# Mutating a nanobody against a phosphoribosyltransferase domain-containing protein

The target is a phosphoribosyltransferase domain-containing protein from Alcaligenaceae.

Target sequence, possibly a single domain: MLRALVPSDCPLCAARSRGGLLCAACEESVCWAARTPASLGLPWRCGRCALPLPEHDTACPDCAERATAFERTIIAFDYAPPADALILQLKNGLRYGRADLLGNLLAEAVRHHVLPLAPATVLVPIPASTASLRRRGFNPAAEIARALGRDLELPVRRDLLRRDREQAKQSSLGRLGRRQAAQNLYASSPRARGLHIGLVDDVMTTGSTMHAAAAALRAAGAASVVALAAARTPGQFPAAPPRRPRAEWRG

Starting nanobody, numbered sequentially along the chain: AVQLQASGGGFVQPGGSLRLSCAASGFAFSSFYMGWFRQAPGKEREFVSYITDTGGSTYYADSVKGRFTISRDNSKNTVYLQMNSLRAEDTATYYCAKLQSYLVTDIQAAVSYWGQGTQVTVSS

The two are predicted to dock like this:
Amino acid sequence: MLRALVPSDCPLCAARSRGGLLCAACEESVCWAARTPASLGLPWRCGRCALPLPEHDTACPDCAERATAFERTIIAFDYAPPADALILQLKNGLRYGRADLLGNLLAEAVRHHVLPLAPATVLVPIPASTASLRRRGFNPAAEIARALGRDLELPVRRDLLRRDREQAKQSSLGRLGRRQAAQNLYASSPRARGLHIGLVDDVMTTGSTMHAAAAALRAAGAASVVALAAARTPGQFPAAPPRRPRAEWRG
Amino acid sequence: AVQLQASGGGFVQPGGSLRLSCAASGFAFSSFYMGWFRQAPGKEREFVSYITDTGGSTYYADSVKGRFTISRDNSKNTVYLQMNSLRAEDTATYYCAKLQSYLVTDIQAAVSYWGQGTQVTVSS
Repeated sequence: MLRALVPSDCPLCAARSRGGLLCAACEESVCWAARTPASLGLPWRCGRCALPLPEHDTACPDCAERATAFERTIIAFDYAPPADALILQLKNGLRYGRADLLGNLLAEAVRHHVLPLAPATVLVPIPASTASLRRRGFNPAAEIARALGRDLELPVRRDLLRRDREQAKQSSLGRLGRRQAAQNLYASSPRARGLHIGLVDDVMTTGSTMHAAAAALRAAGAASVVALAAARTPGQFPAAPPRRPRAEWRG
Repeated sequence: AVQLQASGGGFVQPGGSLRLSCAASGFAFSSFYMGWFRQAPGKEREFVSYITDTGGSTYYADSVKGRFTISRDNSKNTVYLQMNSLRAEDTATYYCAKLQSYLVTDIQAAVSYWGQGTQVTVSS
């Protein structure tokens, strides 16, 4: 595997880097909370959805009212300044090469987890809507999954999960209708049967989209689903601040 | 208070089987990963196996793969370790452990509470 050998500036602090990657100091600073156990003064984190929690016995507000169809979540960082800028740059299309960076950070997060992905895990990106694809020209989750699969040497399958066009039309009805339509937004190919799935997205907010996609895969017979998101939006309990914040950041 | 009471140890001949149980109380058991560790005399405590909060995924140390099976019953707040094809090197005190649900870095650093342990002796 070629490591990116081309000199570049760190996307967060502009210090010397390579291949569009974060410099070591920024990577440690923004990814530390997702790579370090709470026993080092960090907030606890829900094992199912990675939500930061105030205490280890706190019932997770995003998981407490339902069993999620994914069994656990791995994230690279919390969706908070300064790292949220990486997600925004990706979504604005100006720096879609940010998907390669995010995939690499997520691969490092997978390596920091004690529980490895199941052997022969298949990566499945959450499908984008047609409107989102027309606006951006690419699916951010798919590009992250491609970079992640290259780093971890895992296959990426885009044919296992599709967005249901009829449910997407229903989701234009309003807030309540959009929330309920997310539950039925996806359909899975029967070829998902027996597979161990790494389900990839760029940001997990409440986990509702991830749950809906995972449920479709499990209904088709997937043996397991692990959620893989570059970033996790915190809830009411804040994410840990970056370790050793950099003065150069614009947040 | 968190309590983890391991039981089911004893003497067994090589090739034999034992089933360890760990009864848990004092926390929301179904929300936490659980693990088994062991410590032979004069050696450091080592990882044996763990299981996710729902039981959907398991992981084993290489030394026990194919011989040991971890399981849990969330209705009884109990985690189990079925040990088959036992060998002399499996002789140790076995500890169940409550794990942080988000498991990063070193598995021993992820332990939030250790049980008291139960002795397993494999000898002819």

All structures and binding changes here are computed predictions, not laboratory measurements.

## Trial 1: Methionine in place of Val104

Problem. Would methionine in place of Val104, in CDR3, make the binder better?

Solution. Probably not; it looks worse, so the starting design remains the baseline. The valine rests against the target's Arg35, Thr36, Pro37 and His113, whereas the mutant cannot be placed reliably. A long, flexible side chain may fit here less well than a compact one.

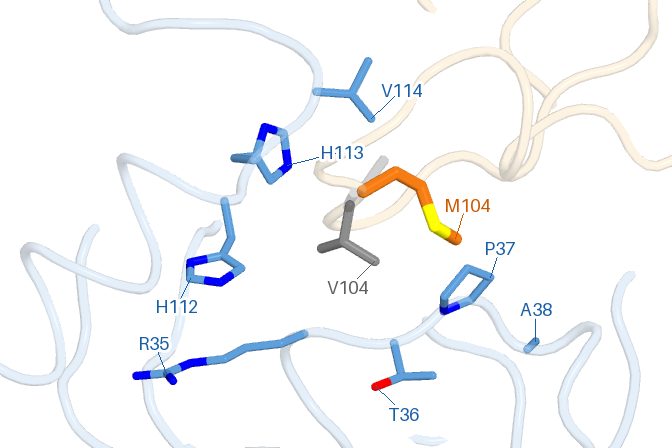
Methionine (orange) in place of Val104 (gray), with target residues in blue, including Arg35, Pro37 and His113. Throughout, dashed lines are the polar contacts of just the one model drawn; some don't hold up in repeat predictions, and the text doesn't count them.

## Trial 2: Leucine in place of Tyr33, serine in place of Asp53, isoleucine in place of Val104

Problem. How would binding shift with these mutations, one in each CDR?

Solution. It is predicted to weaken, and the baseline stays. Tyr33 only grazes the target, but serine cannot reproduce Asp53's salt bridge to target Arg48, and isoleucine adds bulk at position 104. Either could hurt, though with no dependable pose and simultaneous mutations, the cause is unresolved.

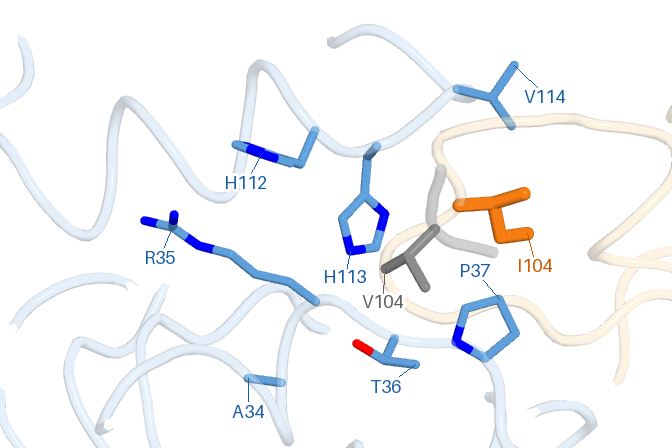
Isoleucine in place of Val104, near target Arg35, Thr36, Pro37 and His113.

## Trial 3: Glutamate in place of Ala109

Problem. Would this CDR3 variant outcompete the baseline for the target?

Solution. No, it is expected to lose, so the alanine stays. Ala109 lies against target Pro37, and the variant has no convincing bound arrangement. Proline's nonpolar ring offers nothing to offset a charge, which may make glutamate a poor neighbor.

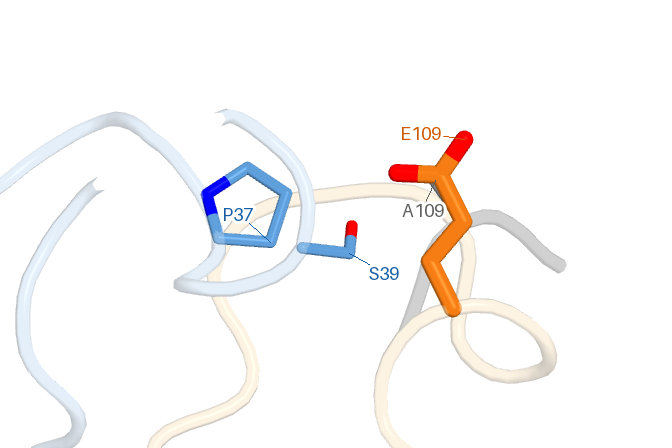
Glutamate in place of Ala109, beside target Pro37 and Ser39.

## Trial 4: Alanine in place of Leu99

Problem. What is the predicted effect of this CDR3 mutation on binding?

Solution. Positive, and Ala99 joins the baseline. Neither residue touches the target consistently, so contacts do not explain the gain. The smaller side chain might help CDR3 settle into its binding shape.

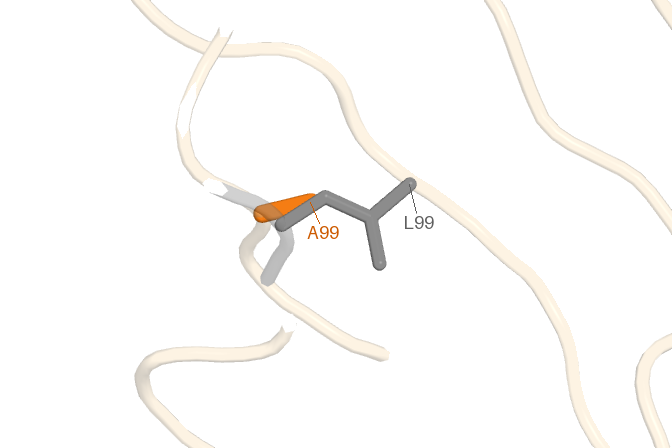
Alanine in place of Leu99, with no target residue near enough to draw.

## Trial 5: Tryptophan in place of both Tyr59 and Gln100

Problem. Would these tryptophans, in CDR2 and CDR3, improve the binder?

Solution. Probably not; it looks unchanged, and neither is carried forward. Trp59 keeps tyrosine's packing against target Leu115 and Pro116 and adds a hydrogen bond to the Pro116 backbone. Trp100 keeps glutamine's contact with target Trp44 and also reaches His56. Elsewhere, binder Ser101 and Thr105 gain contacts, but Phe32 leaves target His56 and Tyr102 loses its hydrogen bond to target His113. The gains and losses may cancel.

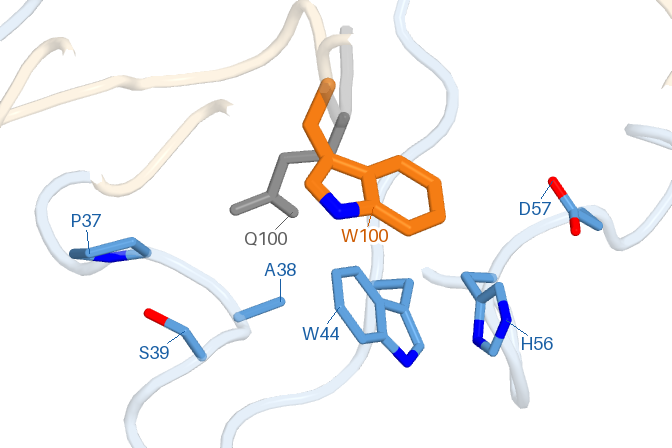
Tryptophan in place of Gln100, near target Trp44, His56 and Asp57.

## Trial 6: Histidine in place of Gln100, tyrosine in place of Val104

Problem. How would binding shift if CDR3 took on both mutations?

Solution. It is predicted to weaken sharply, so both are dropped. In the baseline, Gln100 leans on target Trp44, and Val104 on target Arg35 to Pro37 and His113. The variant yields no trustworthy pose. Tyrosine's bulk is a reasonable suspect after trial 1, but histidine may contribute.

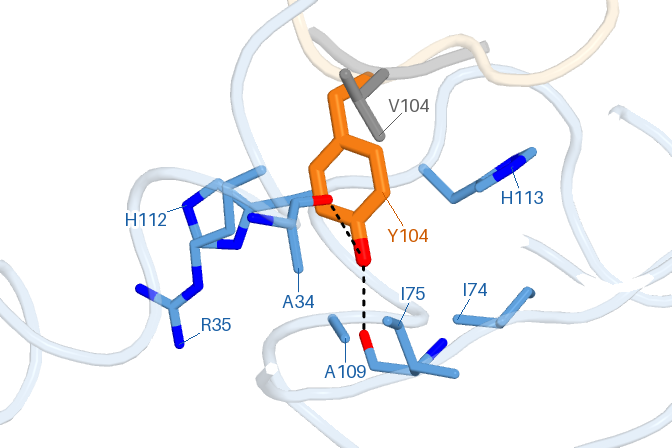
Tyrosine in place of Val104, near target Arg35, His112 and His113.

## Trial 7: Aspartate in place of both Tyr59 and Tyr102

Problem. Would this variant of CDR2 and CDR3 outcompete the baseline?

Solution. No, it is expected to lose heavily, and the baseline holds. Tyr59 covers target Leu115 and Pro116. Tyr102 nestles among target Arg45, Gly47, Ala50 and His113, hydrogen bonding to that histidine and the Ile75 backbone. The variant's placement is uncertain. Short, charged side chains probably cannot replace the rings' packing, though their shares of the loss are unknown.

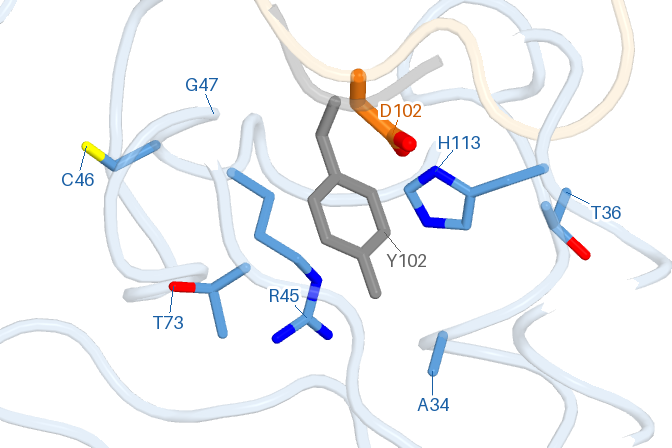
Aspartate in place of Tyr102, laid onto the earlier design's pose near target Arg45, Gly47 and His113.

## Trial 8: Tyrosine in place of Ser101

Problem. What is this CDR3 mutation's predicted effect on binding?

Solution. Negative, and strongly so; the baseline keeps serine. Ser101 sits against target Gly47, and the mutant finds no clear binding position. With the surrounding loop as it stands, the much larger ring may be hard to accommodate.

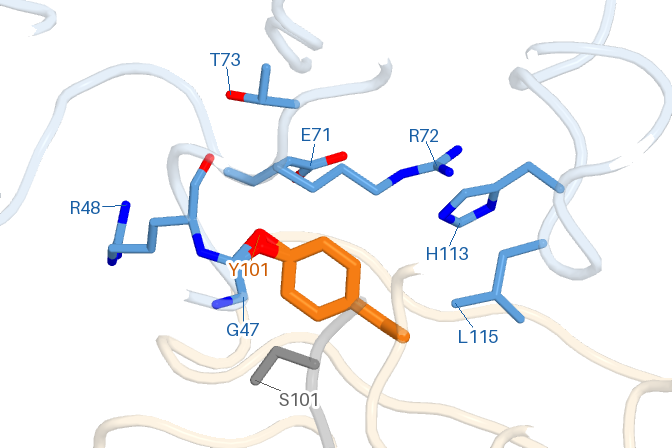
Tyrosine in place of Ser101, near target Gly47, His113 and Leu115.

## Trial 9: Leucine in place of both Thr54 and Gly56

Problem. Would these CDR2 leucines make the binder better?

Solution. Probably, yes, and both enter the baseline. Thr54 only brushes target Arg48, as Gly56 does target Glu71, while each leucine packs against the same partner. Arginine and glutamate have hydrocarbon stems beneath their charged tips, which plausibly suit leucine. Binder Ser31, Ser101 and Tyr102 also gain contacts, although Phe32 leaves target His56. Neither leucine can be credited alone.

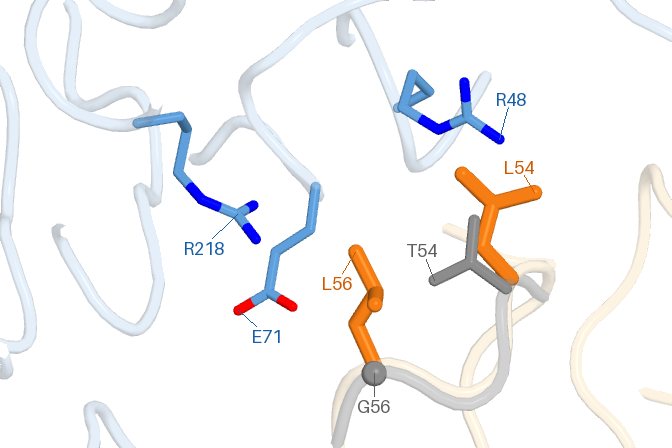
Leucines in place of Thr54 and Gly56, with target Arg48, Glu71 and Arg218.

## Trial 10: Phenylalanine in place of Leu54

Problem. How would binding shift with an aromatic ring at this CDR2 position?

Solution. The prediction is weaker binding, so Leu54 stays. Phenylalanine keeps leucine's contact with target Arg48 and extends to Ala67, but binder Tyr50 comes away from target Leu115. The rigid ring may nudge CDR2 out of position, buying one contact at another's expense.

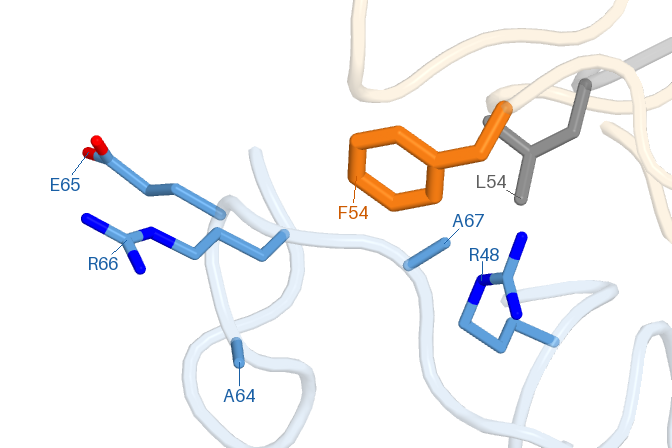
Phenylalanine in place of Leu54, near target Arg48 and Ala67.

## Trial 11: Tryptophan in place of Tyr59

Problem. Would a variant with only this CDR2 mutation outcompete the baseline?

Solution. Yes, it is predicted to, and it becomes the baseline. Both rings lie on target Leu115 and Pro116. Tryptophan trades tyrosine's hydrogen bond to target Arg72 for packing there, and hydrogen bonds to the Pro116 backbone. Its broader ring and NH donor seem to outweigh binder Leu103's lost contact with target Val114. In trial 5, Trp100 or the different CDR2 may have masked this benefit.

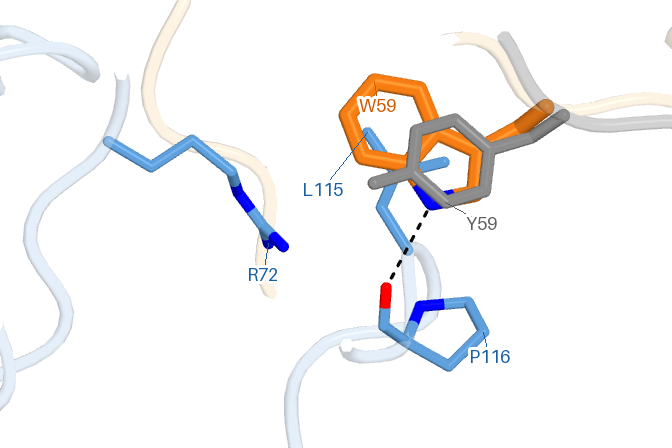
Tryptophan in place of Tyr59, with target Arg72, Leu115 and Pro116.

## Trial 12: Arginine in place of Val104

Problem. What is the predicted effect of this CDR3 mutation?

Solution. Negative, by a wide margin, so valine remains. Val104 now contacts target Arg35 and His113, with backbone hydrogen bonds to His113 and Val114. Arginine keeps the Val114 bond and adds bonds to the target backbone at Ala33 and Thr36, but leaves His113 and brings its positive charge near target Arg45. Repulsion may compound the apparent difficulty with larger residues here.

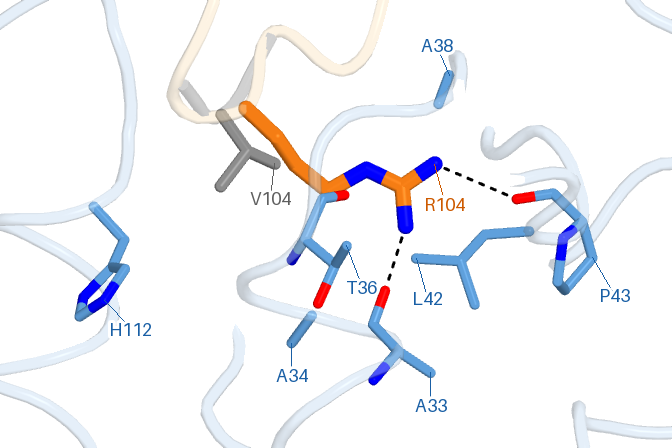
Arginine in place of Val104, near target Ala33, Ala34 and Thr36.

## Trial 13: Tyrosine in place of Leu56

Problem. Would this CDR2 mutation improve the binder?

Solution. Probably not; it looks about the same, and leucine is retained. Both residues pack against target Glu71. The mutant adds a hydrogen bond to that glutamate, but through its backbone, so the ring and hydroxyl seem to offer little beyond leucine.

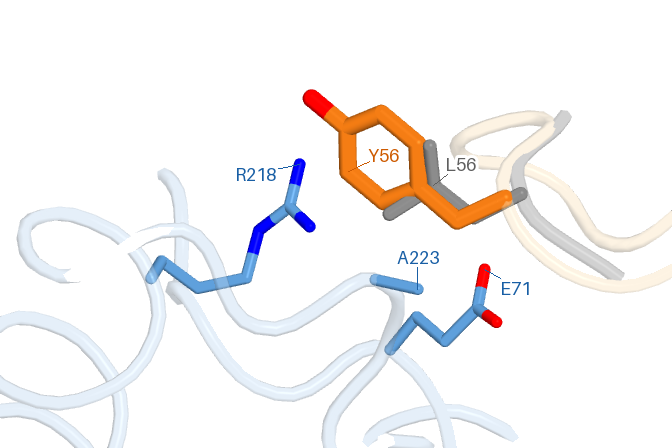
Tyrosine in place of Leu56, with target Glu71, Arg218 and Ala223.

## Trial 14: Glutamine in place of Tyr102, alanine in place of Ser112

Problem. How would binding shift with these CDR3 mutations?

Solution. It is expected to weaken greatly, leaving the baseline unchanged. Gln102 still touches target Arg45 and Ala50 and bonds to the Thr73 backbone, but loses tyrosine's contacts with Cys46, Gly47, Ile75 and His113. Ala112 exchanges serine's hydrogen bond to target Asp57 for packing against Trp44 and His56. Binder Lys98 also loses its salt bridge to Asp57, bonding to His56 instead. Either mutation could account for the decline.

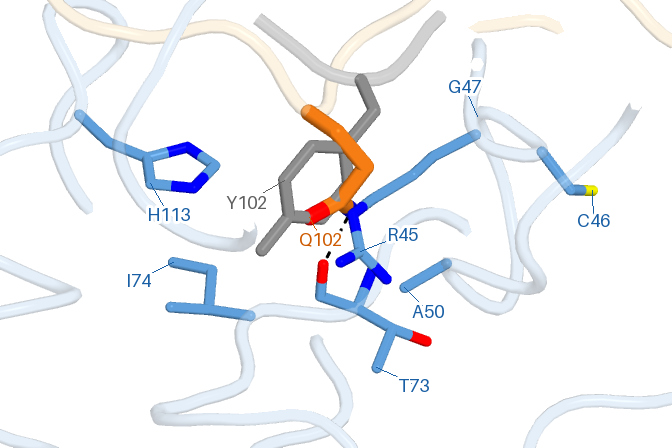
Glutamine in place of Tyr102, near target Arg45, Ala50, Thr73 and His113.

## Trial 15: Threonine in place of Ala28, tyrosine in place of Ser101, asparagine in place of Leu103

Problem. Would this variant of CDR1 and CDR3 outcompete the baseline?

Solution. Yes, it is predicted to win, and all three mutations are kept. Ala28 skims target Ala59, while Thr28 makes no lasting contact. Like serine, Tyr101 bonds to the target's Gly47 backbone, but through its own backbone. It also lies against target Leu115 and hydrogen bonds to His113 and the Val114 and Leu115 backbones.

Leu103 touches target Leu115 and bonds through its backbone to His113; Asn103 instead packs against that histidine and bonds to the target's Arg35 backbone. Since Tyr101 alone fares badly in trial 8, asparagine may free room for its ring beside Leu115. No variant isolates this pairing, however, and CDR2 has also changed since then.

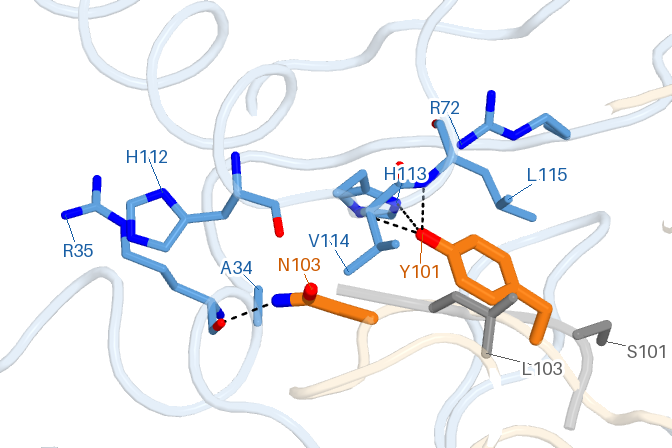
Tyrosine in place of Ser101 and asparagine in place of Leu103, near target Arg35, His113, Val114 and Leu115.

## The resulting design

The best design is that of trial 15, predicted to bind far better than the start. It carries Thr28, Leu54, Leu56, Trp59, Ala99, Tyr101 and Asn103.

Final sequence: AVQLQASGGGFVQPGGSLRLSCAASGFTFSSFYMGWFRQAPGKEREFVSYITDLGLSTWYADSVKGRFTISRDNSKNTVYLQMNSLRAEDTATYYCAKAQYYNVTDIQAAVSYWGQGTQVTVSS

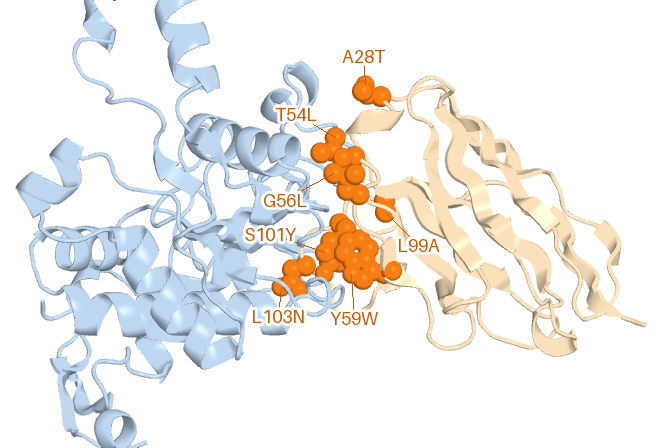
The whole final complex, with the target pale blue, the binder pale orange and side chains that differ from the start as orange spheres.

## What this target wants from a binder

In CDR3, the predictions favor tyrosine at 102, among target Arg45, Ala50 and His113, although its replacements are tested only alongside other mutations. They also favor a small alanine at 99, and Tyr101 in the company of Asn103. In CDR2, they favor tryptophan at 59 over target Leu115 and Pro116, and leucines at 54 and 56 against target Arg48 and Glu71, with tyrosine comparable at 56. The best design also retains its polar anchors: binder Asp53 with target Arg48, and binder Lys98 and Ser112 with target Asp57.

The predictions disfavor enlarging binder Val104, even though it has no steady target contact in the final pose. They also argue against glutamate at 109, phenylalanine at 54, paired aspartates at 59 and 102, and tyrosine introduced alone at 101.